Student: What surface does this minibinder cover on its target, the flavodoxin-like domain-containing protein from Actinomycetes?

Tutor: It covers loops rich in aromatic residues and prolines, along with neighbouring helices that carry arginines. Every structure and outcome here is a model's prediction, not a laboratory measurement.

Student: The target sequence is: MKSIIVTTSRSPHGNTRRIADAIGRSLDAEIVTPTQTSSSYLDDAELVGFGSGIYYMGFDRRLVEFIAALPEKQGRRAFVFATSGLPEPPFRRYTRTIGRALEHKGFEVVDTFVCRGLDTWGPFGAVGGVNKGHPAADDLTEAREFGRRLAGG

The starting binder, 91 residues long, is: MSALELFKEAIKNEDKKALDEVLIKHGDELSEFISKELLDFVKELISSTSDFVTLLSYRNLFHYVLQYHGFRTGADVEEKYDKVDEIVDNN

In silico complex, binder last:
């Protein structure tokens, strides 16, 4: 199964990239940013992952712009993943929005993964106590298991 | 510029840093507006564009404001997330 993961990260060793690497290990996935890839590059992939950190209650604009620019095609599968530094955002609302955008482009969205408690941002960081030093080893283990399920399915 | 003007301009311009600064410095001043008048501002701003990426960005920023408001004040904001989504989806 040829798999590609399209992700944005604030740094190469950032939490979102680490989660993407963990998911991609079982898929032998190539990990790219929106600027490193194109719609035609994705055409040969049987499974495409899309993910970013959730900041300001949304996926990274660069990822959203990439998805919005994709042509409508059929017969492709996708998954969605996110990382968040906020303790209790309603993640399903935000991953479902991206999932619907992908479905509009003809993807079958087969699963979603969210890792919480990463990186405090904005005024929440100013008040303290909302972030717990993630991703922990357990978070990376869960990401690897998610990738294994996708590879088996 | 007033706190409210700074707040509205930050959202209109999708200026996340300016939005954080105004929420941190002027959150108390903005609390009544967020509680009572935010949805009217949502309707005004959402009606000003049809671009999907911009509409989603505005929806997300309004949700962010609501989450910060709930965190800071203890208010239950869950119903307002749904009302923002209805306004965006019906645009």
């Amino acid at each position: 199964m040829k798999s590609i993961i399209v992700t944005t990260s604030r740094s190469p060793h950032g939490n979102t990239r680490r989660i993407a690497d963990a998911i991609g290990r079982s898929l032998d996935a190539e990990i790219v940013t929106p600027t490193q890839t194109s719609s035609s590059y994705l055409d040969d992939a049987e499974l495409v992952g899309f993910g970013s950190g959730i900041y300001y209650m949304g996926f990274d604009r660069r990822l959203v712009e990439f998805i919005a620019a994709l042509p409508e095609k059929q017969g492709r599968r996708a998954f969605v993943f996110a990382t968040s530094g906020l303790p209790e955002p309603p993640f399903r609302r935000y991953t479902r929005t991206i999932g619907r955008a992908l479905e509009h482009k003809g993807f079958e969205v087969v699963d979603t993964f969210v890792c919480r408690g990463l990186d405090t941002w904005g005024p929440f960081g100013a008040v303290g106590g909302v972030n717990k030093g993630h991703p922990a080893a357990d978070d990376l283990t869960e990401a690897r298991e998610f990738g294994r399920r996708l590879a088996g399915g | 510029m007033s706190a409210l003007e700074l707040f509205k301009e930050a959202i209109k311009n999708e200026d996340k840093k300016a939005l954080d600064e105004v929420l941190i410095k002027h959150g108390d001043e903005l609390s009544e507006f967020i509680s009572k008048e935010l949805l009217d501002f949502v309707k005004e701003l959402i009606s000003s564009t049809s671009d999907f990426v911009t509409l989603l960005s505005y929806r997300n920023l309004f949700h962010y404001v609501l989450q910060y408001h709930g965190f800071r004040t203890g208010a239950d904001v869950e119903e307002k997330y749904d009302k923002v989504d209805e306004i965006v989806d019906n645009n």

What happens to affinity when the binder's Gln67 changes to Met?

Tutor: Predicted affinity rises. Gln67, on helix 4, lies against the target's Met57 and Phe124, while methionine contacts target Met57 and Leu86. These greasy neighbours probably suit a flexible, nonpolar side chain better than an amide. This mutant becomes the parent sequence, on which further changes are made.

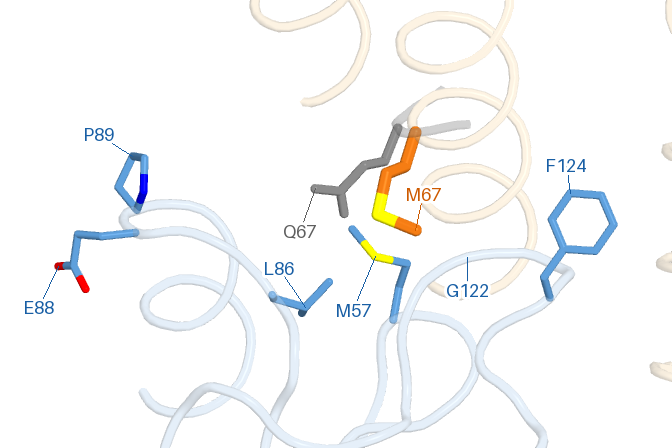
Gln67 to Met near target Met57, Leu86 and Phe124, with the old side chain gray, the new one orange and target residues blue. Each close-up shows one of several predicted models, with close polar atoms joined by dashes; a bond that most other predictions lack is treated as absent in the text.

Student: How does the His63 to Ala mutant stack up against the parent sequence?

Tutor: It is predicted to fall behind, so His63 stays. This helix 4 histidine touches target Met57, Arg93 and Tyr94 and hydrogen bonds to that tyrosine. Alanine reaches only Met57, and the binder's Arg59 also loses its packing against Tyr94. Both the ring's bulk and its hydrogen bond may matter.

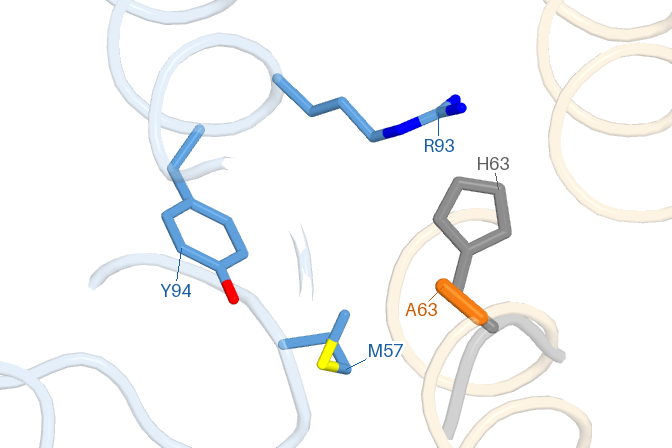
His63 to Ala, with target Met57, Arg93 and Tyr94.

Student: Is the Thr54 to Trp mutant a stronger binder?

Tutor: No, it is predicted to be far weaker, with no reliable bound arrangement. Thr54, on helix 4, only grazes target Arg61, so lost contacts explain little. There may simply be no room for tryptophan.

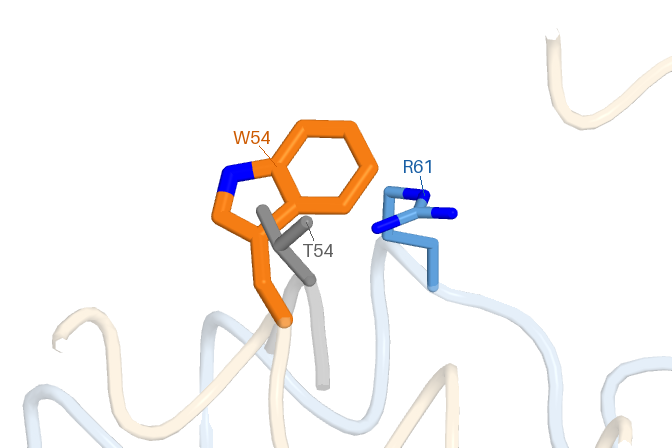
Thr54 to Trp, with target Arg61.

Student: What does Lys16 to His do to affinity?

Tutor: Computed affinity holds steady. Either side chain at this helix 2 position rests against target Tyr56, which may be why the swap matters little. The parent sequence is unchanged.

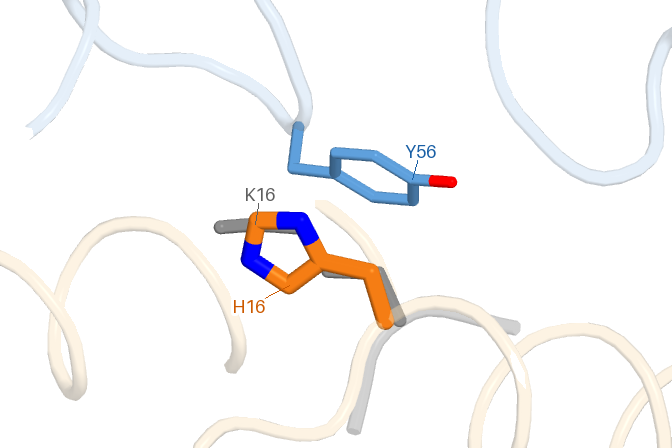
Lys16 to His, with target Tyr56.

Student: How does Leu56 to Arg compare with the parent sequence?

Tutor: It is far behind in predicted binding. The binder's Leu56, on helix 4, nestles against target Val64 and Thr97, whereas the mutant has no dependable placement. Arginine probably forces a long, charged side chain into a spot suited to a hydrocarbon.

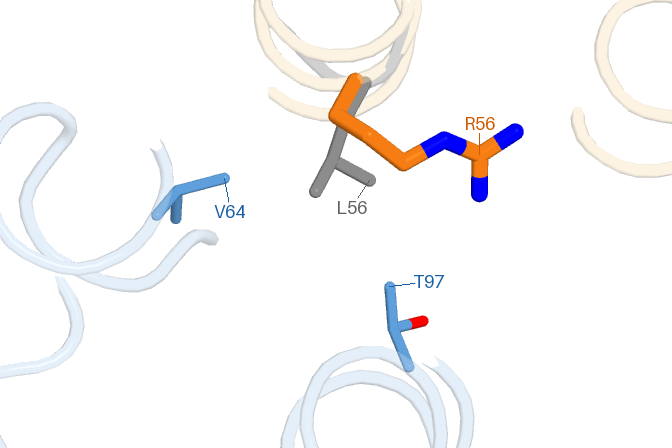
Leu56 to Arg, with target Val64 and Thr97.

Student: Do Ala3 to Val, Leu4 to Val and Ile24 to Glu together make a stronger binder?

Tutor: No, it is expected to bind about as well, and the parent sequence stands. Positions 3 and 4, on helix 1, make no lasting target contact before or after. Position 24, on helix 2, just brushes target Pro123 with either side chain.

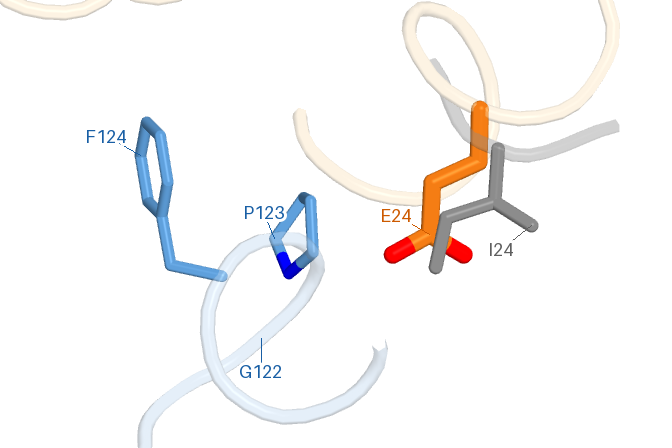
Ile24 to Glu, with target Gly122, Pro123 and Phe124.

Student: What happens with Glu78 to Met, Tyr81 to Ser and Asp85 to Asn?

Tutor: Predicted affinity falls sharply, and no convincing complex emerges. On the parent's helix 5, Glu78 and Asp85 form salt bridges with target Arg93, while Tyr81 lies against that arginine and target Met57. Removing both charges and the ring plausibly undoes this patch, though no single change can be blamed.

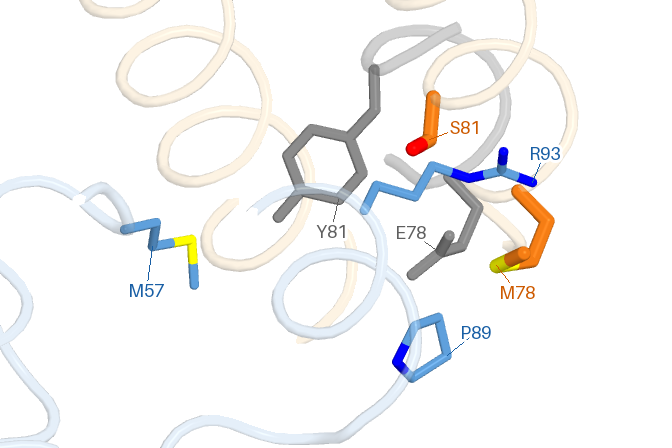
Glu78 to Met and Tyr81 to Ser, with target Met57, Pro89 and Arg93.

Student: Where does a mutant with Lys16 to Val, Tyr64 to Lys and Asp85 to Asn stand?

Tutor: It is predicted to trail far behind, with its position on the target uncertain. In the parent sequence, Lys16 touches target Tyr56, Tyr64 on helix 4 covers target Tyr56 and Met57, and Asp85 pairs with target Arg93. Putting a charge in place of that ring could be costly, but the changes aren't separated.

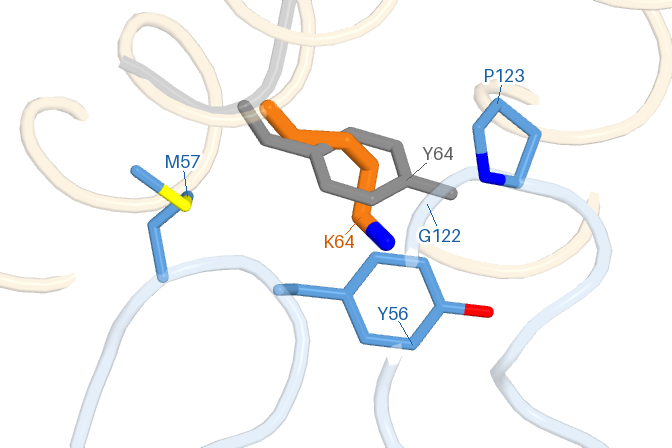
Tyr64 to Lys, laid onto the parent's pose, with target Tyr56, Met57 and Pro123.

Student: Does Glu78 to Asp bind more strongly?

Tutor: No, modelled binding is about the same, and Glu78 stays. The shorter acid loses the salt bridge to target Arg93, and the binder's Tyr81 also parts from that arginine. This bridge seems dispensable, perhaps because other helix 5 acids remain nearby.

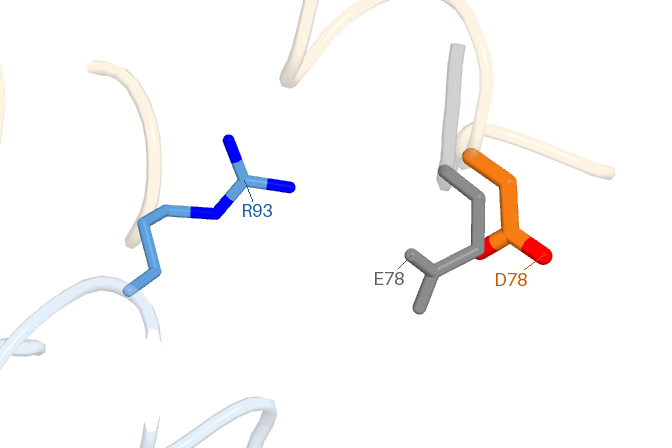
Glu78 to Asp, with target Arg93.

Student: How does affinity respond to Asp20 to Trp?

Tutor: It drops steeply in the prediction, leaving no trustworthy binding mode. Asp20, on helix 2, hydrogen bonds to target Tyr56 and sits against both it and target Pro123. Tryptophan probably sacrifices that bond and crowds the site.

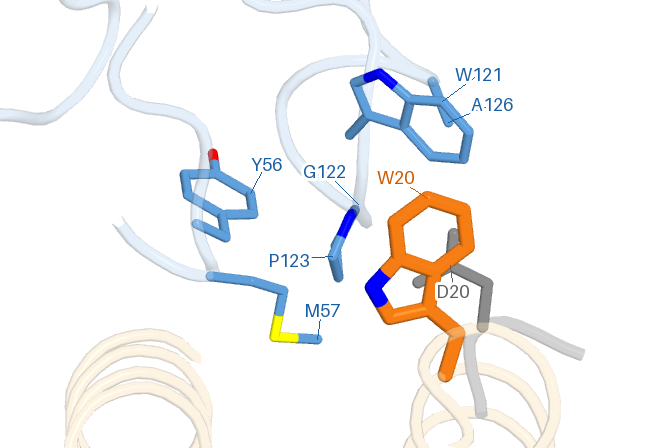
Asp20 to Trp, with target Tyr56, Trp121 and Pro123.

Student: How do Ala3 to Val, Lys16 to His and Phe71 to Met together fare against the parent sequence?

Tutor: They come out ahead in predicted binding, and all three are carried forward. Phe71, on helix 4, has no stable target contact here, whereas methionine reaches target Pro87, Phe124, Val127 and Gly129. The binder's Leu23, Leu61 and Arg72 also gain contacts with target Pro123, Tyr56 and Val127, respectively. Position 3 stays off the interface and position 16 still touches target Tyr56, so Met71 is the likeliest contributor, although this mutant doesn't isolate it.

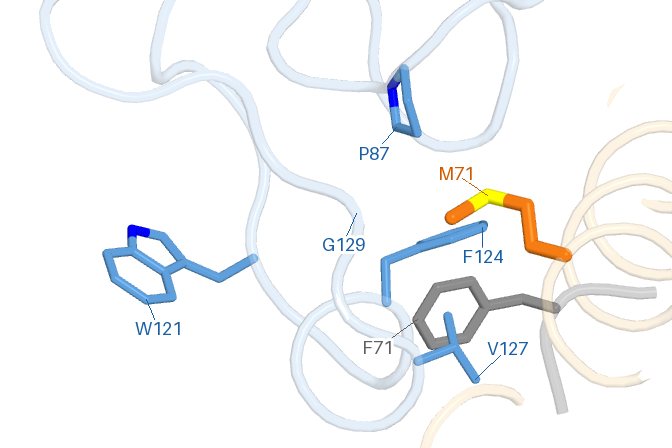
Phe71 to Met, with target Pro87, Phe124, Val127 and Gly129.

Student: Is Glu14 to Trp a stronger binder?

Tutor: No, it is computed to be far weaker. This binder loop residue forms a salt bridge with target Arg61, which tryptophan hardly reaches. The binder's Ser57 gains a hydrogen bond to that arginine, and its Met67 meets target Trp121. However, binder Leu23, Tyr64 and Met71 lose target Pro123, Phe124 and Val127, respectively. The gains apparently can't make up for the lost bridge and packing.

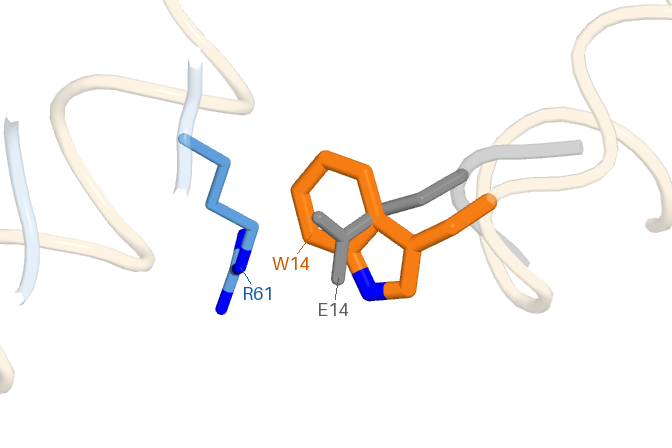
Glu14 to Trp, with target Arg61.

Student: What happens to affinity with Ile87 to Ala?

Tutor: Predicted affinity rises, and Ala87 joins the parent sequence. Neither side chain at this helix 5 position keeps contact with the target. Elsewhere, binder Asp89 gains a salt bridge to target Arg100, while binder Leu56 loses touch with target Val64. The helix may settle differently, but the contacts give no direct explanation.

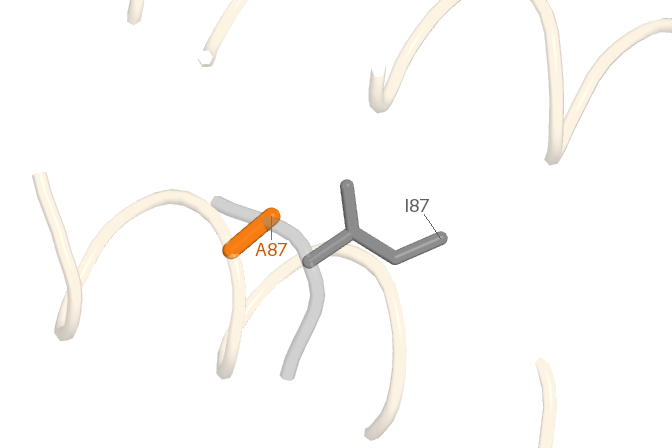
Ile87 to Ala, with no target residue close enough to be drawn.

Student: How does changing His16 back to Lys compare?

Tutor: The prediction is roughly level, so His16 stays. Both again lean on target Tyr56, which suggests that histidine contributes little to the earlier combined gain.

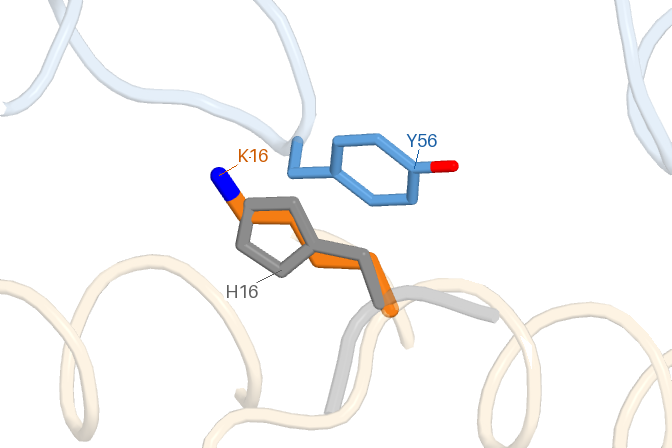
His16 to Lys, with target Tyr56.

Student: Do Leu23 to Met, Val53 to Glu and Tyr64 to Leu strengthen binding?

Tutor: No, predicted binding is far weaker, and the mutant can't be placed with confidence. In the parent sequence, Leu23 on helix 2 meets target Pro123. On helix 4, Val53 fits against target Arg61, Val64 and Glu65, and Tyr64 against target Tyr56, Met57 and Phe124. The new glutamate might repel Glu65, and leucine might cover less than tyrosine does, but their separate effects are unknown.

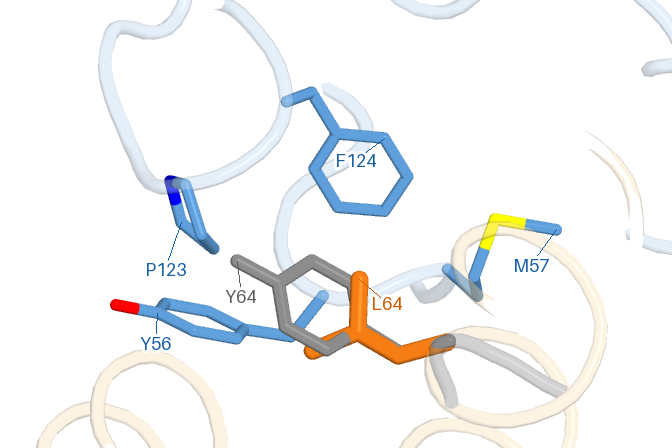
Tyr64 to Leu, laid onto the parent's pose, with target Tyr56, Met57 and Phe124.

Student: What does Met71 to Tyr do to affinity?

Tutor: Modelled affinity falls a long way, so Met71 stays. Methionine touches target Pro87, Phe124 and Val127, while tyrosine keeps only Phe124. The binder's Tyr68 and Arg72 lose Val127 too, and its Leu56 replaces its Phe52 against target Val64. Since phenylalanine also makes little contact here, a flexible chain seems to fit these loops better than a rigid ring.

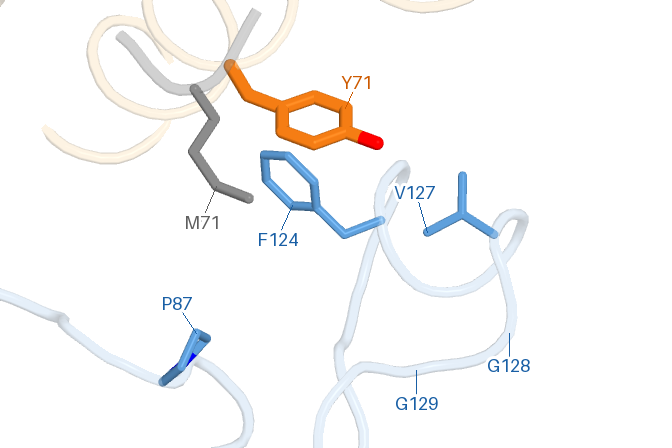
Met71 to Tyr, with target Pro87, Phe124 and Val127.

Student: Which design is best overall?

Tutor: It carries Ala3 to Val, Lys16 to His, Gln67 to Met, Phe71 to Met and Ile87 to Ala. Its interface is confidently modelled, and it is predicted to bind far better than the starting binder.

Its sequence is: MSVLELFKEAIKNEDHKALDEVLIKHGDELSEFISKELLDFVKELISSTSDFVTLLSYRNLFHYVLMYHGMRTGADVEEKYDKVDEAVDNN

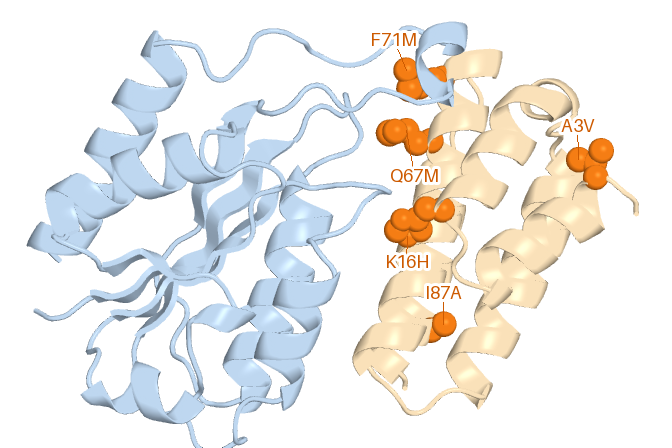
The final complex, with the target pale blue, the binder pale orange and side chains that differ from the start as orange spheres.

Student: So what does this target want from a binder?

Tutor: The predictions favor a largely nonpolar face on helix 4, with flexible methionines at 67 and 71 against the target's loops, leucine at 56, and His63 hydrogen bonding to target Tyr94. Around that face they favor acids: Glu14 for target Arg61 and Asp20 for target Tyr56. The binder's Tyr64, Tyr81 and the helix 5 acids facing target Arg93 look worth keeping, though that evidence comes from combined changes, and Glu78 can be shortened. Alanine is preferred over isoleucine at binder position 87, while 16 accepts lysine or histidine. The predictions argue against tryptophan at 14, 20 or 54, arginine at 56, alanine at 63 and tyrosine at 71.